Interviewer: The target is a SiaC family regulatory phosphoprotein domain-containing protein from Campylobacterales: MEGFFVDKSENSPRILLDWEQGLIEFDGKSYPENTFEFYEPVIEWLEIYFSGKAKNKTVVNIKLIYFNSATTQVLFDIFDLIQDGEKNELEINWFYDGSDEFGTEDYEDYVDEFPDLHIKAVPF

The starting minibinder is: MTPLEYLKSSKKMARLVRIARRFAERKARILGMPEGLSDEQKFQVFYDVFKEVDLLDEKVEEAIRRHFL

Here is the predicted structure of the unmutated complex.
């Protein structure tokens, strides 16, 4: 399957969906003008990937330093499709600001909902 | 059924309630409000969260209103 890439902008993250490497990355801020429209092709790609195209090992790196409530729902949808899809070896890393006293608040919401995904907190 | 029980009546809505509570806590901290947001401010946080994800309808808005106001 083909890869997918979006450059970082002021209001939306860099997104890399690399089928050849089994690498999925989100980096930046996420409050696009139309969040669901922005993520629609990302969700479509991930549905295909996790429904039979996944590599033997997949690494998901999430470094969203700020995101709106619509992105919160998109991330729930992404983790749902990962959890429900075909499962090879999976590593999910949630990057957070280690100097922020509250840096893991958003991470904790997803770990509570998806304990079996073993989402790892990674300070930066 | 209480308004809060209604707002938690589906998986998607229950997730939003938990997130809206965390957003309210974060906003209170940013504004320097150690006792938390006012009931009117909590209503607005919940309203905005449900509206942003397109889950705000007349029943949801009324349940949020009855819960806080």

Designer: Every structure and outcome here comes from prediction rather than measurement.

Interviewer: Binder Asp39, in helix 3, has no stable contact with the target. Gain, loss or no change from Asp39Asn?

Designer: No change is predicted. Asparagine makes no lasting contact either, so this charge probably matters little. The starting design remains the parent, on which mutants are built.

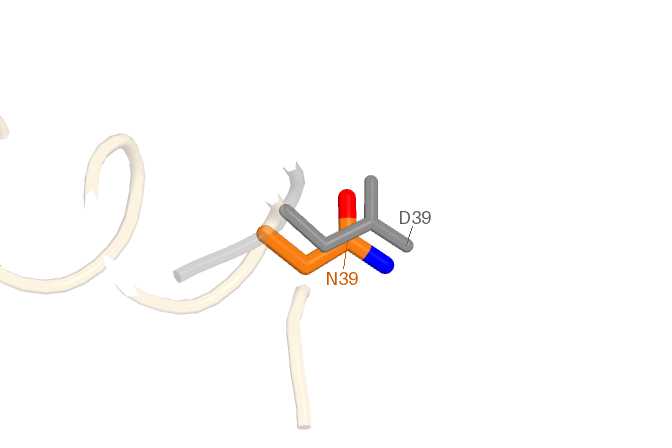
Asp39Asn, with the old side chain gray and the new orange; target residues, blue in other close-ups, are too distant to draw. Each close-up shows one of several predicted models, with close polar atoms joined by dashes; the text goes by what most predictions agree on, which may be fewer bonds.

Interviewer: Arg15, in binder helix 2, rests against the target's Phe76 and Glu113 and forms salt bridges with Asp80 and Glu113. Does Arg15Ile hold the target more firmly?

Designer: No, far less firmly in the prediction, with no reliable placement. Isoleucine is short and uncharged, so it presumably forfeits both bridges.

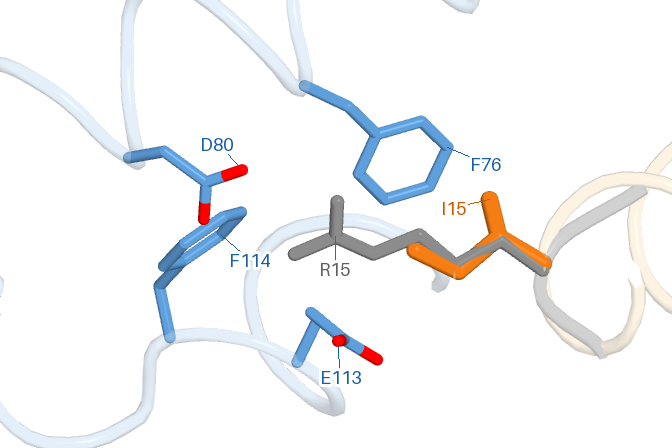
Arg15Ile with target Phe76, Asp80 and Glu113.

Interviewer: Binder Glu52, in helix 3, lies against target Asn68, Ser69 and Ala70, hydrogen-bonding to the first two. Would binding suffer with Glu52Gly?

Designer: Yes, it is expected to. The new contacts are uncertain, but glycine has no side chain to supply those bonds and may also loosen the helix.

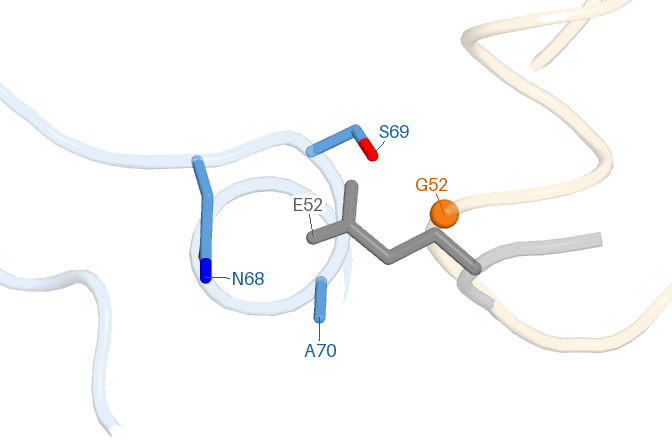
Glu52Gly with target Asn68, Ser69 and Ala70.

Interviewer: In helix 2, binder Arg29 leans on target Phe102 and pairs with Glu105. Would binding remain the same with Arg29Lys?

Designer: No, predicted binding falls sharply, leaving the complex poorly defined. Lysine keeps the charge, so arginine's reach or flat guanidinium group probably matters.

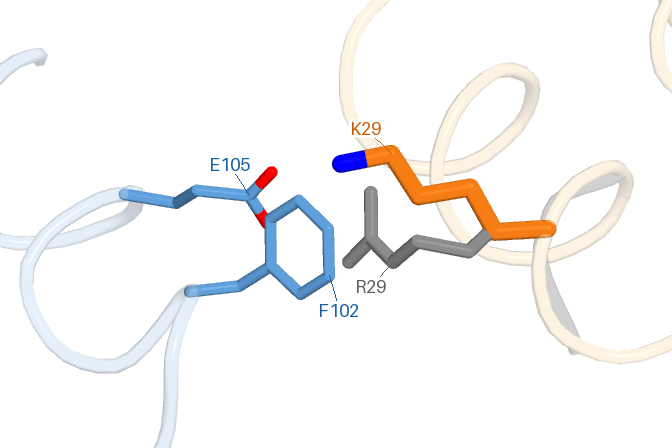
Arg29Lys with target Phe102 and Glu105.

Interviewer: Binder Lys12, in helix 2, touches target Gln73. Is Lys12Met better, worse or a tie?

Designer: A predicted tie, so the parent stays. Methionine only grazes Gln73, suggesting that lysine's charge and packing add little here.

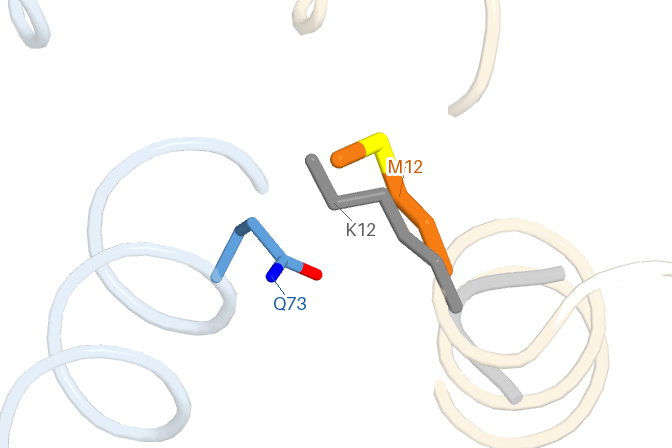
Lys12Met beside target Gln73.

Interviewer: Binder Lys11, in helix 2, pairs with target Asp80, binder Arg29 meets target Phe102 and Glu105, and binder Val53, in helix 3, touches target Phe36. Does Lys11Glu + Arg29Met + Val53Trp tighten or loosen binding?

Designer: It loosens it greatly in the model, and no dependable arrangement emerges. Charge repulsion, a lost salt bridge and tryptophan's bulk could each contribute, but this mutant cannot separate them.

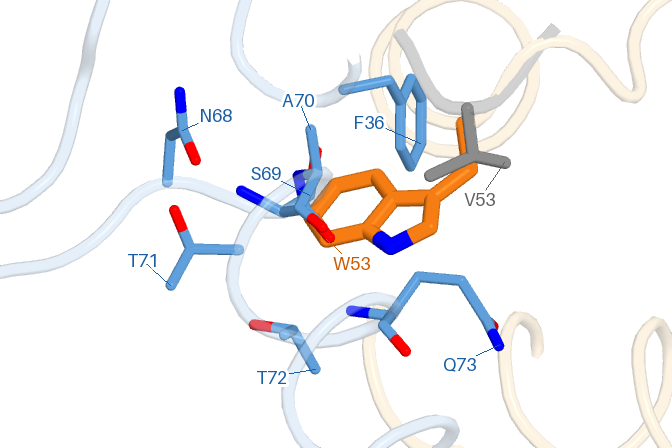
Val53Trp with target Phe36, Ser69 and Gln73.

Interviewer: Binder Arg22, in helix 2, lies along target Glu105 and bridges to Asp109. Gain, loss or no change from Arg22Ala?

Designer: A large predicted loss, with the binder's position unresolved. Alanine likely leaves this acidic patch short of a positive partner.

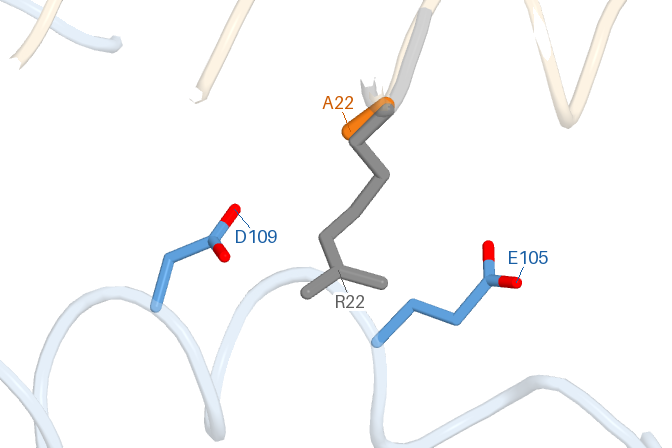
Arg22Ala with target Glu105 and Asp109.

Interviewer: Back to binder Arg15, which spans target Phe76, Asp80 and Glu113. I'm curious whether Arg15His binds more firmly than the parent.

Designer: No, less firmly, as computed. Its contacts are unclear, but histidine is shorter and mostly neutral, and probably cannot link the two acids.

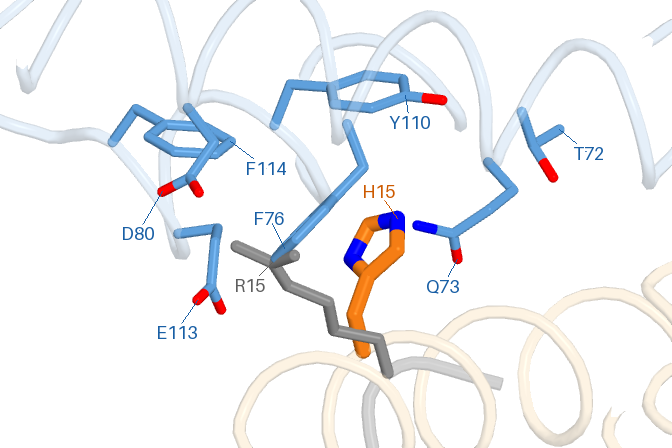
Arg15His with target Phe76, Asp80 and Glu113.

Interviewer: If Glu52Arg replaced the binder glutamate that bonds to target Asn68 and Ser69, would binding suffer?

Designer: Yes, the prediction is weaker and gives no trustworthy geometry. Together with the glycine mutant, this suggests the site needs a hydrogen-bond acceptor, whereas arginine offers donors.

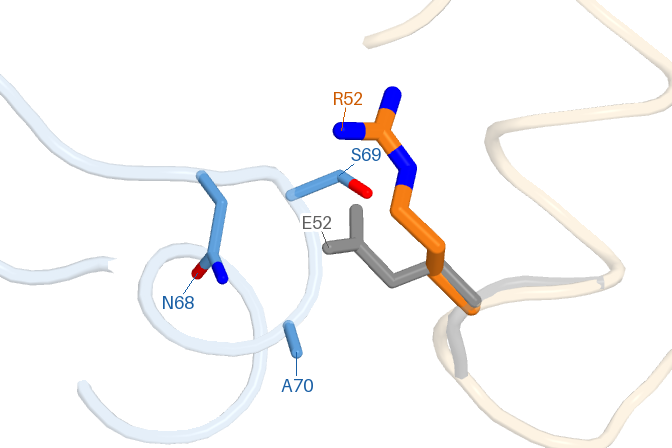
Glu52Arg with target Asn68, Ser69 and Ala70.

Interviewer: Asp54 sits in a binder loop without any persistent target contact. With Asp54Glu as the only difference, would binding remain the same?

Designer: No, it is predicted to increase. Glu54 reaches target Phe36, probably thanks to its extra methylene, and binder Arg18 gains a salt bridge to target Asp109. This mutant becomes the parent.

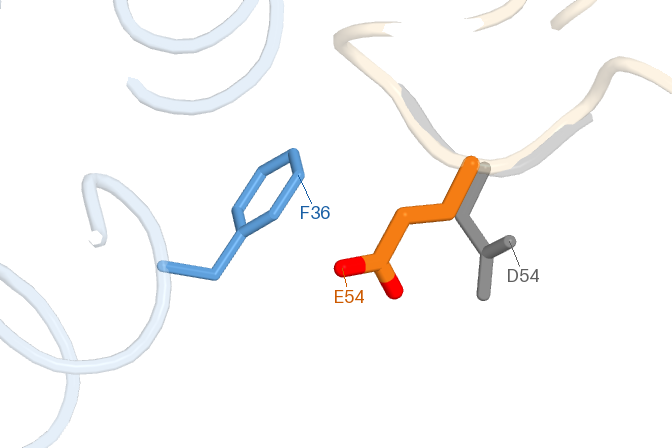
Asp54Glu beside target Phe36.

Interviewer: On binder helix 2, Lys12 touches target Gln73, Leu16 skims it, and Arg22 engages target Glu105 and Asp109. How would you tag Lys12Gly + Leu16Tyr + Arg22Leu: better, worse or tie?

Designer: Far worse by prediction, with no convincing docked position. Losing the Arg22 salt bridge would fit the alanine result, though glycine in a helix or a bulky tyrosine could also hurt.

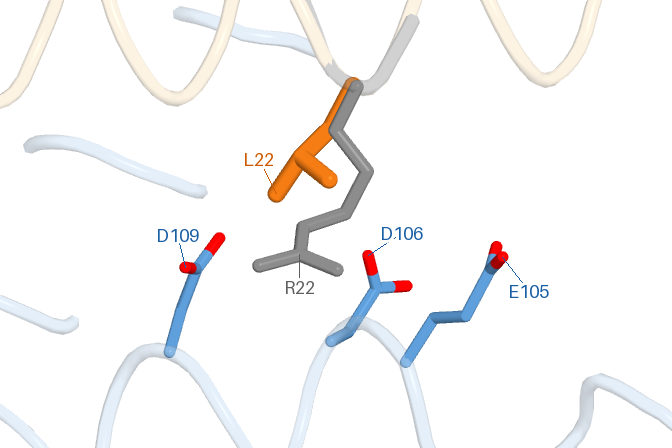
Arg22Leu with target Glu105, Asp106 and Asp109.

Interviewer: Binder Arg26, in helix 2, forms salt bridges with target Glu105 and Asp106. With Arg26Gln, is binding tightened or loosened?

Designer: Loosened, by the look of the model. Glutamine holds neither acid consistently, which points to a need for positive charge.

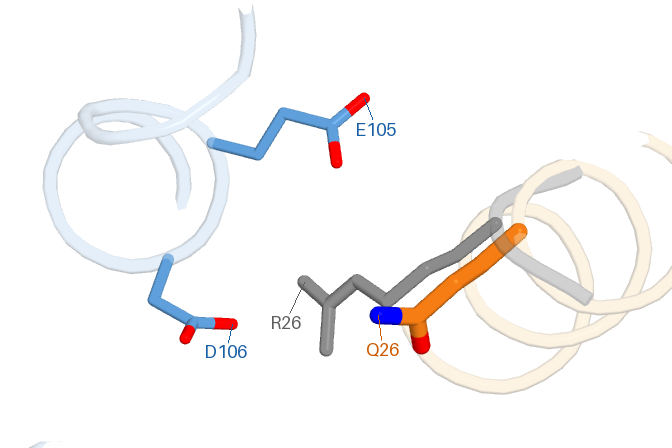
Arg26Gln with target Glu105 and Asp106.

Interviewer: Gain, loss or no change from Arg15Ser, at the binder arginine contacting target Phe76, Asp80 and Glu113?

Designer: A heavy computed loss, without a settled binding mode. Like isoleucine and histidine, serine lacks the combination of length and charge that this site appears to need.

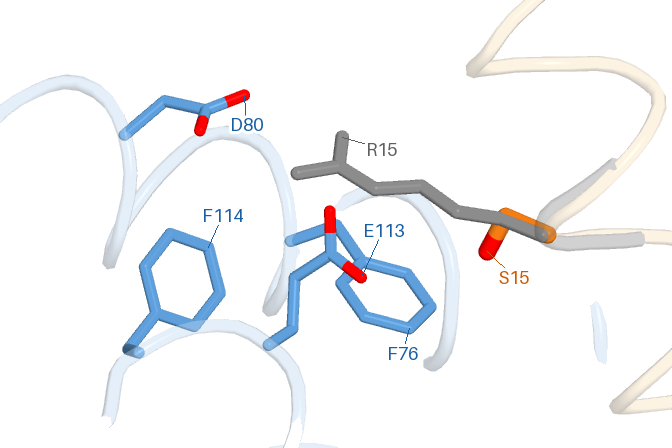
Arg15Ser with target Phe76, Asp80 and Glu113.

Interviewer: Binder Arg22 presses against target Glu105 and Asp109, forming a salt bridge with the latter. Does Arg22His leave the target more firmly bound?

Designer: No, less firmly, as modelled. Histidine still touches Glu105 and hydrogen-bonds to Asp109, likely a poor substitute for an ion pair. Binder Arg18 also loses its bridge to that aspartate.

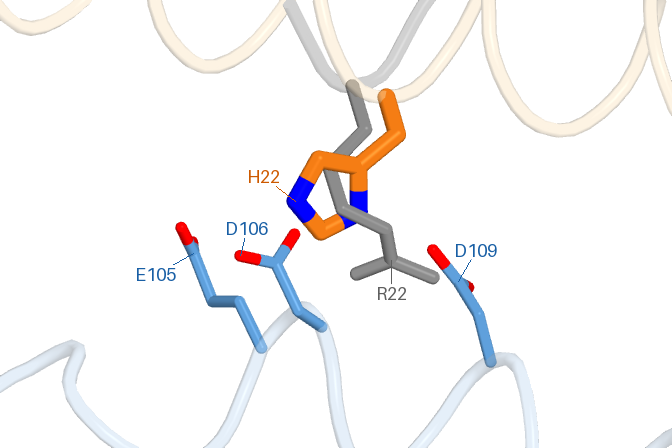
Arg22His with target Glu105, Asp106 and Asp109.

Interviewer: In the parent, that Arg18 on helix 2 pairs with target Asp109 and Glu113. Would binding suffer with Arg18Leu?

Designer: No, predicted binding actually improves, and this mutant becomes the parent. Leucine settles against Asp109. The contacts don't explain the gain, though the bridges may be dispensable because binder Arg15 and Arg22 already serve those acids.

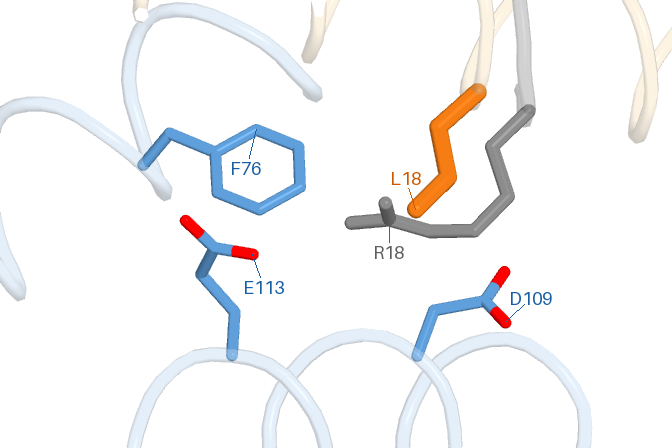
Arg18Leu with target Phe76, Asp109 and Glu113.

Interviewer: Binder Lys12 touches target Gln73, binder Arg22 now bridges target Glu105 and Asp109, and its helix neighbor Phe23 rests on target Asn68 and Ser69. Would binding stay the same with Lys12Gly + Arg22Lys + Phe23Leu?

Designer: No, it is expected to drop steeply, and the contacts cannot be assigned. Keeping a positive charge at 22 isn't enough in this combination, but no single change can be blamed.

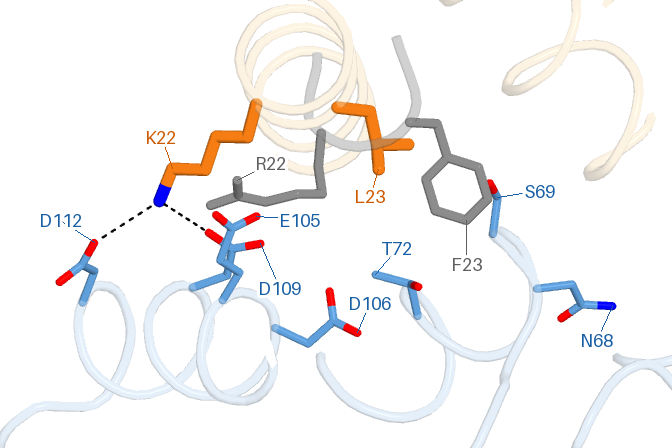
Arg22Lys + Phe23Leu with target Asn68, Ser69, Glu105 and Asp109.

Interviewer: Binder Leu16 only brushes target Gln73. Better, worse or tie for Leu16Ala?

Designer: Far better in the prediction, making it the new parent. Alanine has no sustained target contact, so direct interactions don't account for this. Perhaps a small, helix-friendly residue lets its neighbors fit more comfortably.

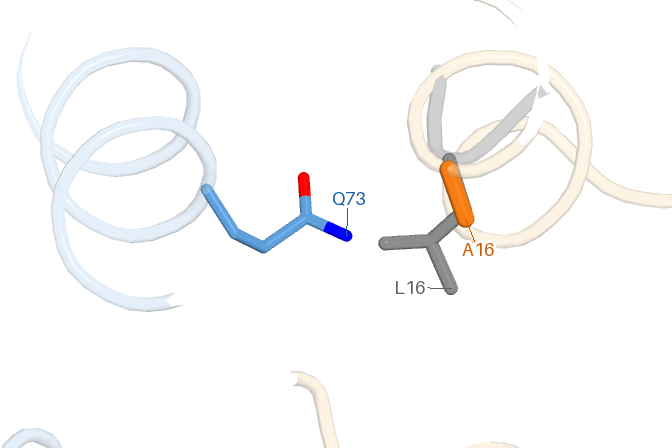
Leu16Ala beside target Gln73.

Interviewer: Binder Lys12 now has a backbone hydrogen bond to target Gln73, binder Phe23 covers target Asn68 and Ser69, and binder Arg26 pairs with target Glu105 and Asp106. Tightened or loosened with Lys12His + Phe23Val + Arg26Lys?

Designer: Tightened, the model suggests, and all three changes carry forward. His12 keeps the backbone bond, nestles against Gln73 and hydrogen-bonds to target Asp77. Val23 hardly reaches Ser69, while Lys26 keeps both bridges and lies along Glu105. Binder Glu52 trades a hydrogen bond to target Ser69 for one to the Ala70 backbone, and gains packing with Ser69. The new bonds may help, but no change is tested alone.

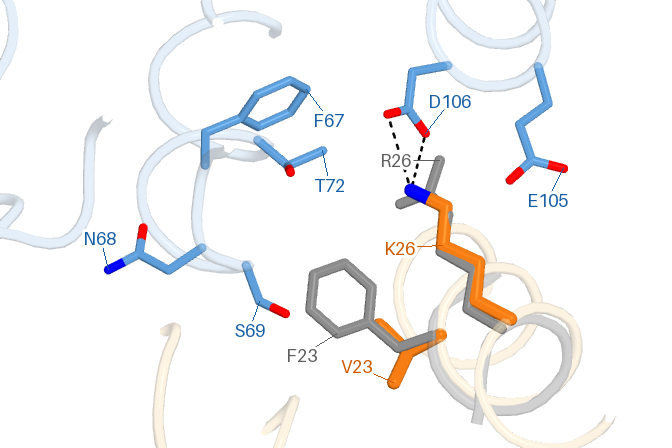
Phe23Val + Arg26Lys with target Asn68, Ser69, Glu105 and Asp106.

Interviewer: Binder Val53 now sits against target Ser69. Gain, loss or no change from Val53Tyr?

Designer: A large predicted loss. Tyrosine bonds to the Ser69 backbone and presses on target Gln73, but binder His12 loses its contacts with target Gln73 and Asp77. The ring probably crowds that region.

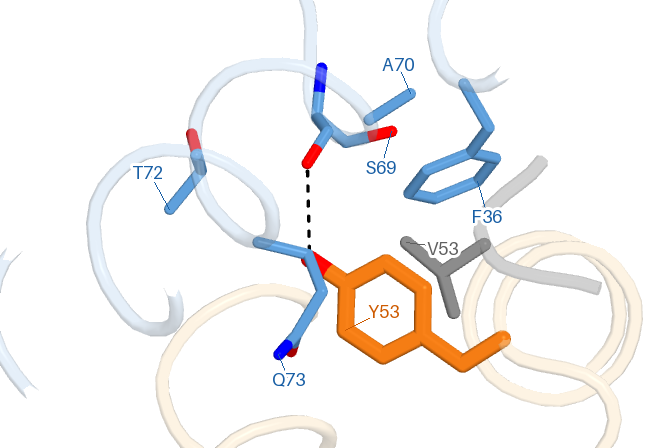
Val53Tyr with target Phe36, Ser69 and Gln73.

Interviewer: Which design ranks best overall?

Designer: The one carrying Lys12His + Leu16Ala + Arg18Leu + Phe23Val + Arg26Lys + Asp54Glu, predicted to bind far better than the start: MTPLEYLKSSKHMARAVLIARRVAEKKARILGMPEGLSDEQKFQVFYDVFKEVELLDEKVEEAIRRHFL

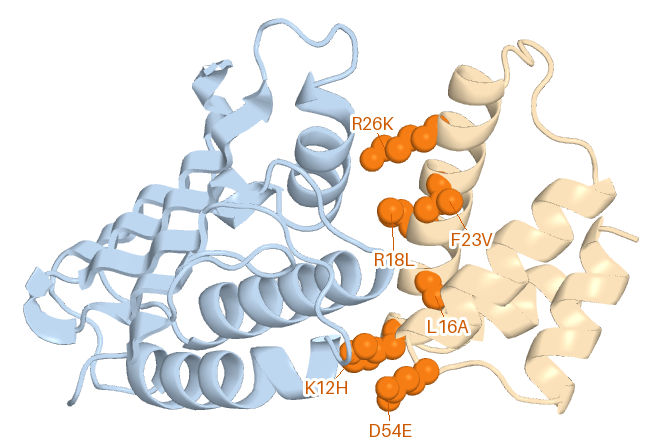
The whole final complex, with the target pale blue, the binder pale orange and side chains that differ from the start as orange spheres.

Interviewer: What does this target want from a binder?

Designer: The predictions favor long, positive side chains along helix 2, facing the target's acids. That means arginine at 15 for target Asp80 and Glu113, at 22 for Glu105 and Asp109, and at 29 for Phe102 and Glu105, where even lysine falls short. Position 26 appears to accept lysine or arginine. Not every salt bridge earns its place, since leucine is preferred at 18.

They also favor binder Glu52 accepting hydrogen bonds around target Asn68 and Ser69, binder Glu54 reaching target Phe36, and a small alanine at 16. The binder's His12 and Val23 have support only alongside Lys26. Its Lys11 pairs with target Asp80, and its Ile19 and Val49 supply nonpolar packing, though none of those three is changed alone.

The changes to avoid, on these predictions, are shortening or neutralizing the key arginines, dropping the charge at 26, removing the acceptor at 52, and replacing the compact valine at 53 with a large aromatic ring.